Interviewer: What surface does this nanobody cover on its target, the ImpA N-terminal domain-containing protein from Pseudomonas?

Designer: A short loop, the helical stretch after it, and part of another helix. Both the structures and the binding changes are computed predictions, not measurements.

Interviewer: The target sequence is: MSEVEGLITRLQQCADGFRLGHDVEAAMTMVQLIEAAQAVIDSAAPEQRQDWEALLGLMFECQQGQNWLALADYLQYECVELLRCVGIR

The starting nanobody is: EVQLVESGGGLVQPGGSLRLSCAASGRTSGIEIRGWFRQAPGQEREFVALIAVGNGKIDYSDSAKGRFTISRDNAKNTVYLQMNSLKPEDTGVYFCAALVNGGYLSTYWGQGTQVTVSS

Here is the predicted structure of the unmutated complex.
Amino acid sequence: MSEVEGLITRLQQCADGFRLGHDVEAAMTMVQLIEAAQAVIDSAAPEQRQDWEALLGLMFECQQGQNWLALADYLQYECVELLRCVGIR
Amino acid sequence: EVQLVESGGGLVQPGGSLRLSCAASGRTSGIEIRGWFRQAPGQEREFVALIAVGNGKIDYSDSAKGRFTISRDNAKNTVYLQMNSLKPEDTGVYFCAALVNGGYLSTYWGQGTQVTVSS
């Protein structure tokens, strides 16, 4: 509960880092946050775990293409929404 | 896998300088970002300075900007952190870090080197 809320706050801050052009620092932070989120998602329903895997693929493509604004959007919106859904349960 | 080994920590007076080194070995061809984090007792590990290997772009934390300089020696597979004008609040364990792309992104850490700034 508060663990997930803390993770959501950090994801939003990480997205801000990408938007501000701090993409080197934000990328390092993002990997840590993805690992923490994975730990939460590991206990989620199969559909939520599958949604997470698809989201990771999309974010990896953004990283590879240096599409930092799209990556920030995925972190701030799609990641946060998925974690909120898992955290309600 | 990547191994990272830090050196250069120590005890220094306020206003002093230290240079930290981090040598990388193993499968280093996938390293995309290198740099430094630090952790003071009772605090979370925080970013200090990071450099992207491909384009050389550098990010500094607010606390490091203007006082610390990250640099690299590609022939030695080593990154450095030159720390000038050190303050007691810079005290902590400094960790070398690398972001590696081996198909998936993963972070590797060194064991840490202690930096103590005290009068």
């Amino acid at each position: 509960m508060s663990e997930v809320e803390g993770l959501i706050t950090r994801l939003q801050q990480c997205a801000d880092g990408f938007r501000l052009g701090h993409d080197v620092e934000a990328a390092m932070t993002m990997v840590q946050l993805i690992e923490a989120a994975q730990a939460v998602i590991d206990s989620a329903a199969p559909e939520q775990r599958q949604d997470w895997e698809a989201l990771l693929g999309l974010m990896f493509e953004c990283q590879q293409g240096q599409n930092w604004l799209a990556l920030a959007d995925y972190l701030q919106y799609e990641c946060v929404e998925l974690l909120r859904c898992v955290g309600i349960r | 896998e990547v191994q990272l080994v830090e050196s250069g920590g120590g005890l220094v007076q306020p206003g002093g300088s230290l240079r930290l080194s981090c040598a990388a070995s193993g499968r280093t061809s996938g390293i995309e970002i290198r740099g430094w984090f630090r952790q003071a007792p009772g605090q979370e590990r925080e970013f200090v300075a990071l450099i992207a290997v491909g384009n050389g772009k550098i990010d500094y934390s607010d606390s490091a900007k203007g006082r610390f300089t990250i640099s690299r020696d590609n022939a030695k597979n080593t990154v450095y952190l030159q720390m000038n004008s050190l303050k007691p609040e810079d005290t902590g364990v400094y960790f070398c870090a690398a972001l590696v792309n081996g198909g998936y992104l993963s972070t590797y850490w060194g064991q840490g080197t202690q930096v103590t700034v005290s009068s």

Numbering is sequential along each chain, with no antibody scheme, and all mutations are in the nanobody. First, Thr107 in CDR3 grazes target Met28 and Val31. Does Thr107Glu bind tighter, looser or the same?

Designer: Looser, by prediction, with no reliable pose. A charge probably sits poorly beside those nonpolar side chains. The starting design remains the running best.

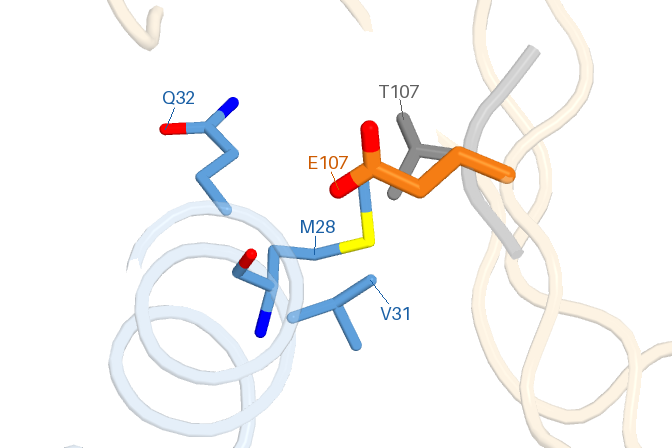
Thr107Glu near target Met28, Val31 and Gln32, with the old side chain gray, the new one orange and the target's residues blue. Each close-up shows one of several predicted models, with close polar atoms joined by dashes; the discussion ignores those that don't recur across predictions.

Interviewer: Asp59 in CDR2 lies against target His22 and hydrogen-bonds to the backbone of Val24 and Glu25. Should Asp59Glu keep, gain or lose binding?

Designer: It is predicted to gain, and becomes the running best. Glutamate adds a hydrogen bond to the backbone of target Asp23. Its extra reach likely helps, despite the nearby negative charges of Asp23 and Glu25.

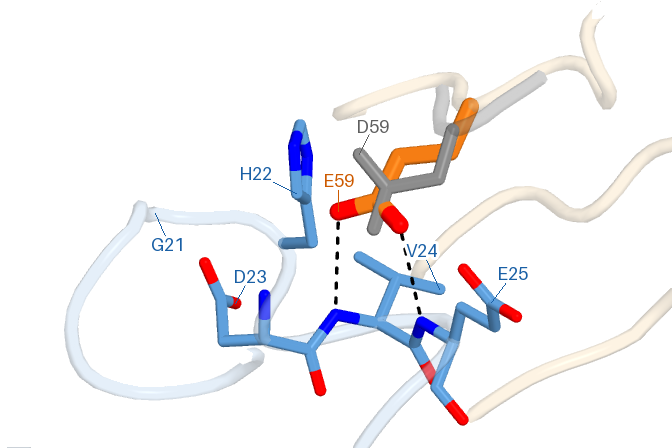
Asp59Glu beside target residues Gly21 through Glu25.

Interviewer: Lys57 in CDR2 forms a salt bridge with target Asp23, hydrogen-bonds to the Gly21 backbone and touches Val24. Does Lys57Arg improve or spoil binding?

Designer: It badly spoils predicted binding, leaving no dependable pose. Positive charge alone seems insufficient; arginine's broad tip may not fit where lysine's does.

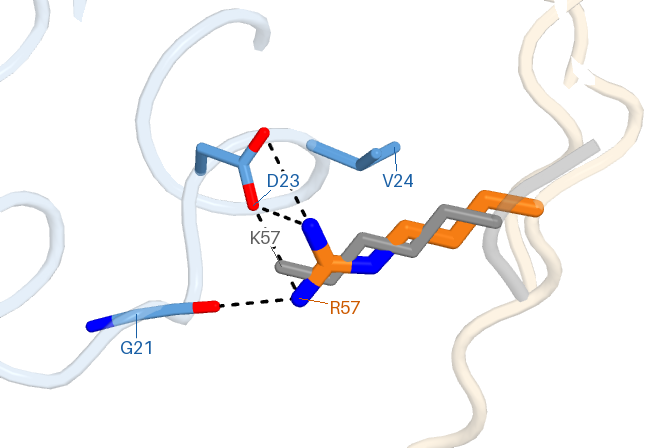
Lys57Arg with target Gly21, Asp23 and Val24.

Interviewer: What is the verdict on Lys57Val, replacing the same partner of target Asp23?

Designer: Far looser in the model, with no convincing placement. Valine can form neither the salt bridge nor the side-chain hydrogen bond, which probably explains it.

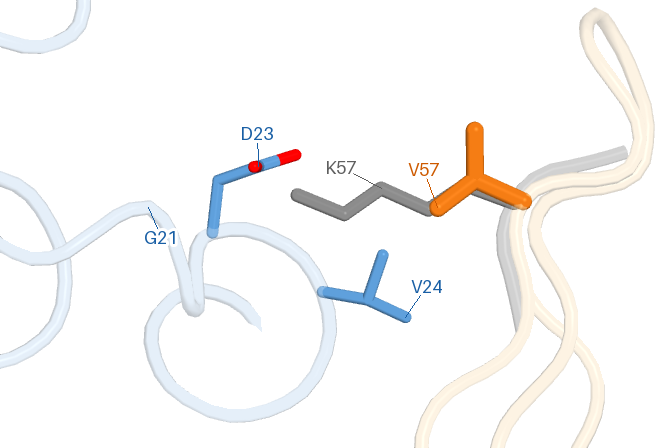
Lys57Val laid onto the earlier design's pose, with target Gly21, Asp23 and Val24.

Interviewer: Glu59 now bonds to the target backbone from Asp23 to Glu25. What is expected of Glu59Arg?

Designer: A large predicted loss, and an uncertain pose. Arginine might seem suited to acidic neighbors, but backbone NH groups need a hydrogen-bond acceptor, and its side chain is a donor.

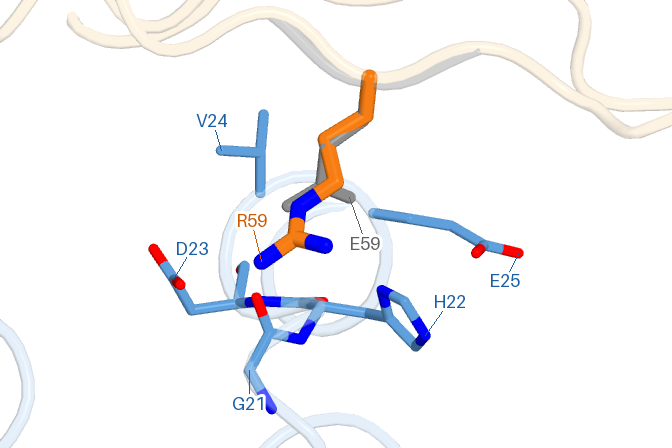
Glu59Arg laid onto the earlier design's pose, beside target Gly21 through Glu25.

Interviewer: Leu99 in CDR3 nestles against target Ala27, Met28 and Val31. Does Leu99Tyr help or hurt?

Designer: It hurts predicted binding severely, and no credible pose emerges. The rigid ring may be too bulky for this hydrophobic spot.

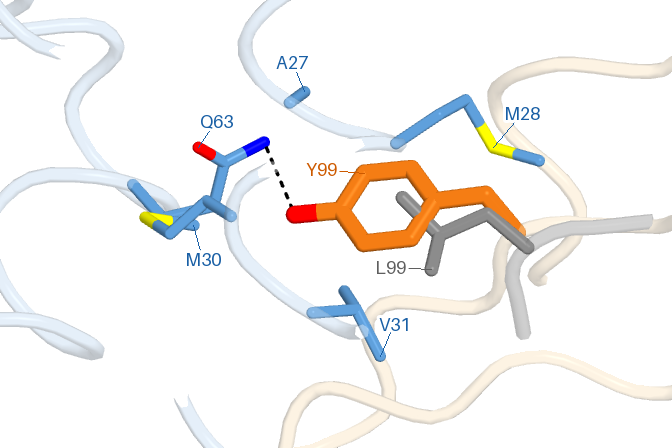
Leu99Tyr among target Ala27, Met28, Met30, Val31 and Gln63.

Interviewer: Leu105 in CDR3 rests on target Val31 and Gln63. Is Leu105Gly tighter, looser or unchanged?

Designer: Looser, the model says. Glycine only skims target Val31 and Glu35, so lost packing is the likely cost.

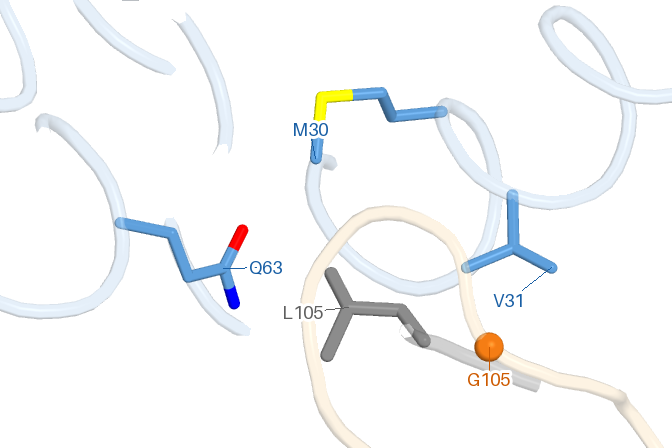
Leu105Gly near target Met30, Val31 and Gln63.

Interviewer: Would Leu105Gln, at that same contact with target Val31 and Gln63, keep, gain or lose binding?

Designer: It is expected to keep about the same binding. Glutamine still covers Val31 and hydrogen-bonds to Gln63, suggesting that a polar side chain serves if long enough. The running best retains leucine.

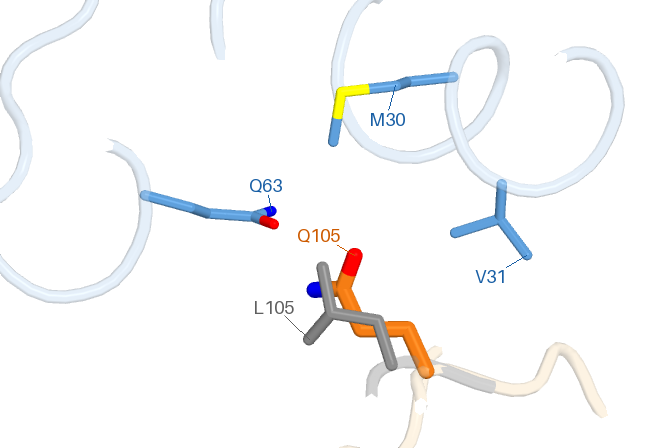
Leu105Gln near target Met30, Val31 and Gln63.

Interviewer: Gly103 in CDR3 brushes target Phe60. Does Gly103Arg improve or spoil things?

Designer: Neither, as far as the prediction shows, so glycine stays. Arginine finds no lasting target contact and may just face solvent.

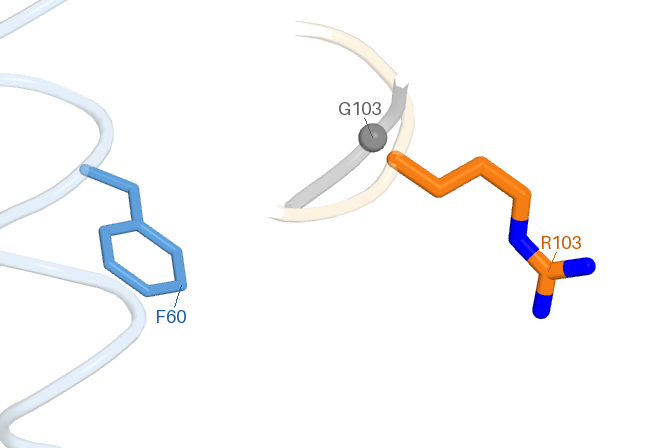
Gly103Arg near target Phe60.

Interviewer: Back at Leu105, against target Val31 and Gln63, what is the verdict on Leu105Ser?

Designer: Weaker predicted binding. Serine scarcely reaches either residue. Alongside glycine and glutamine, this suggests size matters more here than polarity.

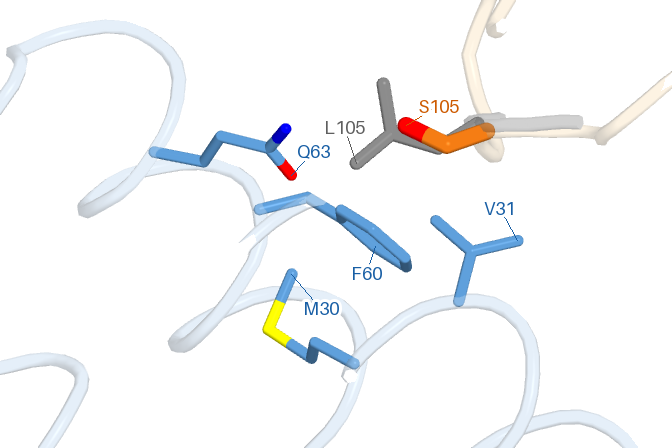
Leu105Ser with target Met30, Val31, Phe60 and Gln63.

Interviewer: Ser106 in CDR3 lightly touches target Val31. Should Ser106Ile gain or lose anything?

Designer: Predicted binding hardly moves, and serine stays. Isoleucine touches Val31 just as lightly, so its added bulk apparently goes unused.

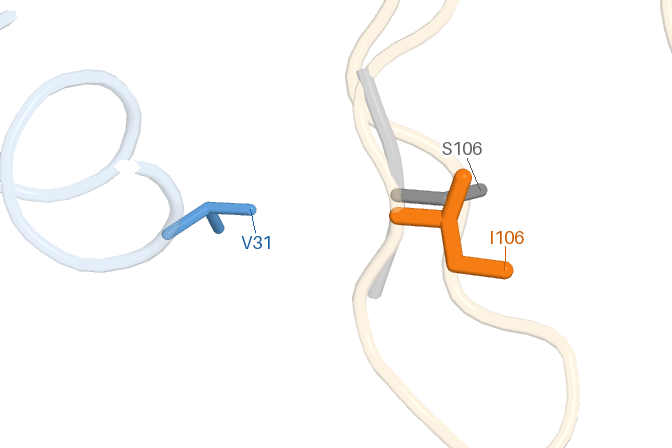
Ser106Ile near target Val31.

Interviewer: Thr107 still only grazes target Met28 and Val31. Does Thr107Ile help or hurt?

Designer: It improves predicted binding and joins Glu59 in the running best. Isoleucine packs against target Met28, Val31 and Gln32. Branched like threonine but larger and nonpolar, it probably buries more of this greasy patch.

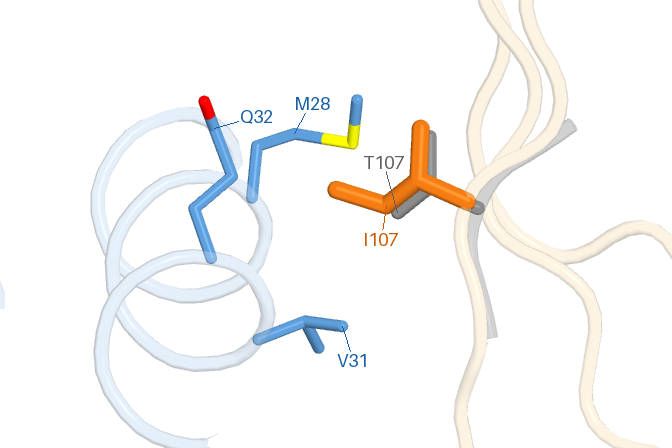
Thr107Ile with target Met28, Val31 and Gln32.

Interviewer: Is Glu59Met tighter or looser, replacing the carboxylate bonded to the target backbone from Asp23 to Glu25?

Designer: Much looser by prediction, without a trustworthy pose. Methionine has similar length and avoids charge repulsion, but is a poor acceptor, so the hydrogen bonds appear to matter more.

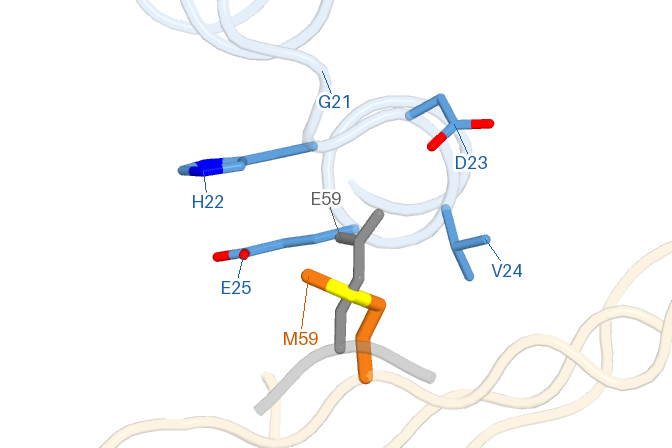
Glu59Met beside target Gly21 through Glu25.

Interviewer: Ile107 now covers target Met28, Val31 and Gln32. What is expected of Ile107Asp?

Designer: It is predicted to lose binding. Aspartate keeps only Val31 and sits near the like charge of target Glu35. Nanobody Leu99 and Trp109 pick up target Ala27 and Met28 respectively, apparently without compensating. As with glutamate, an acid seems ill-suited here.

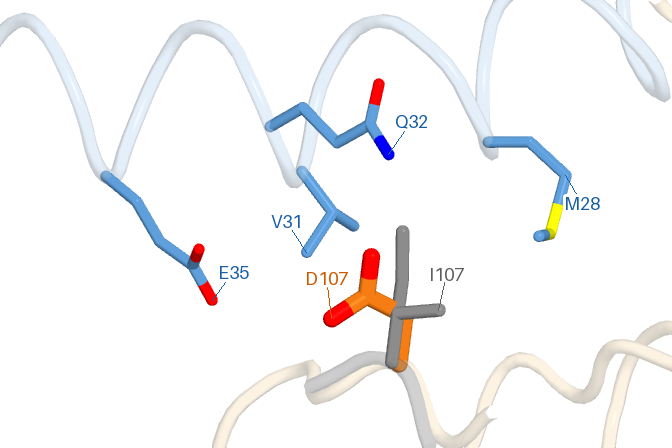
Ile107Asp with target Met28, Val31, Gln32 and Glu35.

Interviewer: Glu59 holds the backbone of target Asp23, Val24 and Glu25. With Ile107 present, does reverting through Glu59Asp improve or spoil binding?

Designer: It weakens modelled binding. Aspartate keeps the bonds to Val24 and Glu25 but misses Asp23, again suggesting that reach counts.

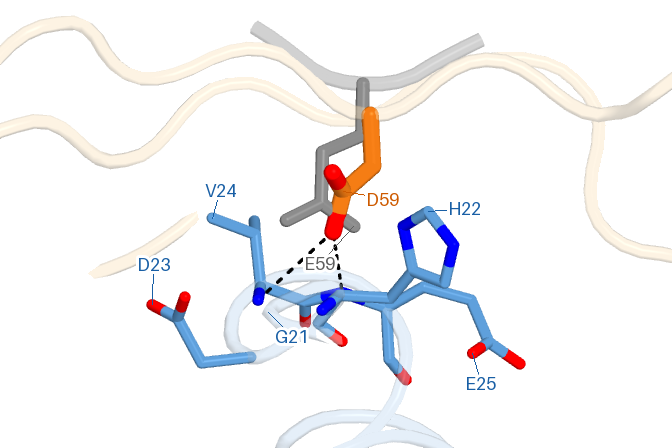
Glu59Asp beside target Gly21 through Glu25.

Interviewer: Lys57 still pairs with target Asp23 and the Gly21 backbone. What is the verdict on Lys57Tyr?

Designer: Far looser, computationally, with no settled pose. Tyrosine is bulky and uncharged. Together with arginine and valine, it suggests this site needs both lysine's charge and its slender shape.

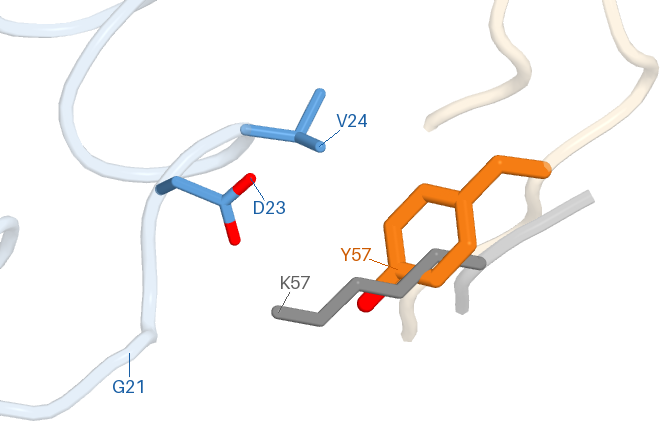
Lys57Tyr with target Gly21, Asp23 and Val24.

Interviewer: Leu50 in CDR2 presses on target Val24, Glu25 and Met28. Should Leu50Pro keep, gain or lose binding?

Designer: A heavy loss is predicted, and the pose is unresolved. Proline probably gives up that packing and may distort the nanobody's strand.

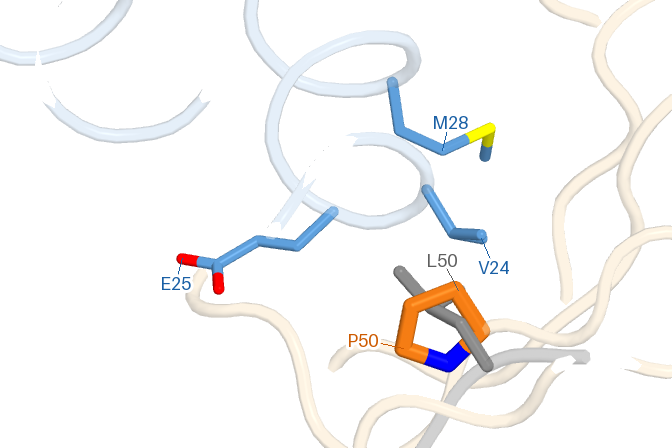
Leu50Pro with target Val24, Glu25 and Met28.

Interviewer: Asn101 in CDR3 makes glancing contact with target Gln64. Does Asn101Ser help or hurt?

Designer: It helps predicted binding and enters the running best. Serine only brushes target Phe60 and Gln64, which explains little. However, nanobody Glu32 in CDR1 gains a hydrogen bond to Gln64, perhaps because the smaller residue leaves room.

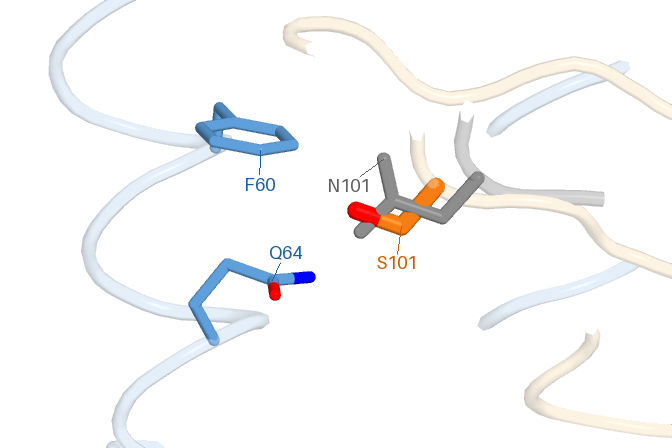
Asn101Ser near target Phe60 and Gln64.

Interviewer: Which design comes out best overall?

Designer: Asp59Glu/Asn101Ser/Thr107Ile. It is predicted to bind far better than the start, though confidence in its interface is only moderate.

Its sequence is: EVQLVESGGGLVQPGGSLRLSCAASGRTSGIEIRGWFRQAPGQEREFVALIAVGNGKIEYSDSAKGRFTISRDNAKNTVYLQMNSLKPEDTGVYFCAALVSGGYLSIYWGQGTQVTVSS

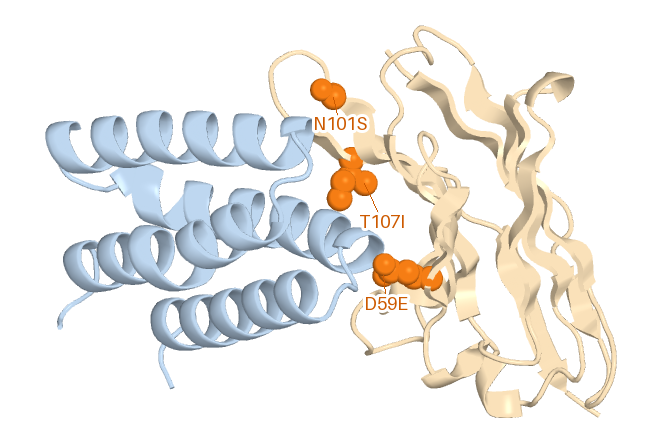
The whole final complex, with the target pale blue, the nanobody pale orange and the side chains that differ from the start as orange spheres.

Interviewer: What does this target want from a binder?

Designer: The predictions favor precise polar contacts beside a hydrophobic patch. Nanobody Lys57 engages target Gly21 and Asp23, while Glu59 reaches the backbone from Asp23 to Glu25.

Target Val24, Met28 and Val31 favor aliphatic partners: nanobody Leu50, Leu99 and Ile107. Nanobody Ile33, Phe37 and Phe47 also pack against this helix, though they are untested. Position 105 needs a side chain as substantial as leucine or glutamine, and serine at 101 may let nanobody Glu32 reach target Gln64.

The predictions argue against replacing Lys57, even with arginine, or shortening or removing the acid at 59. They also disfavor proline at 50, tyrosine at 99, tiny residues at 105 and acids at 107.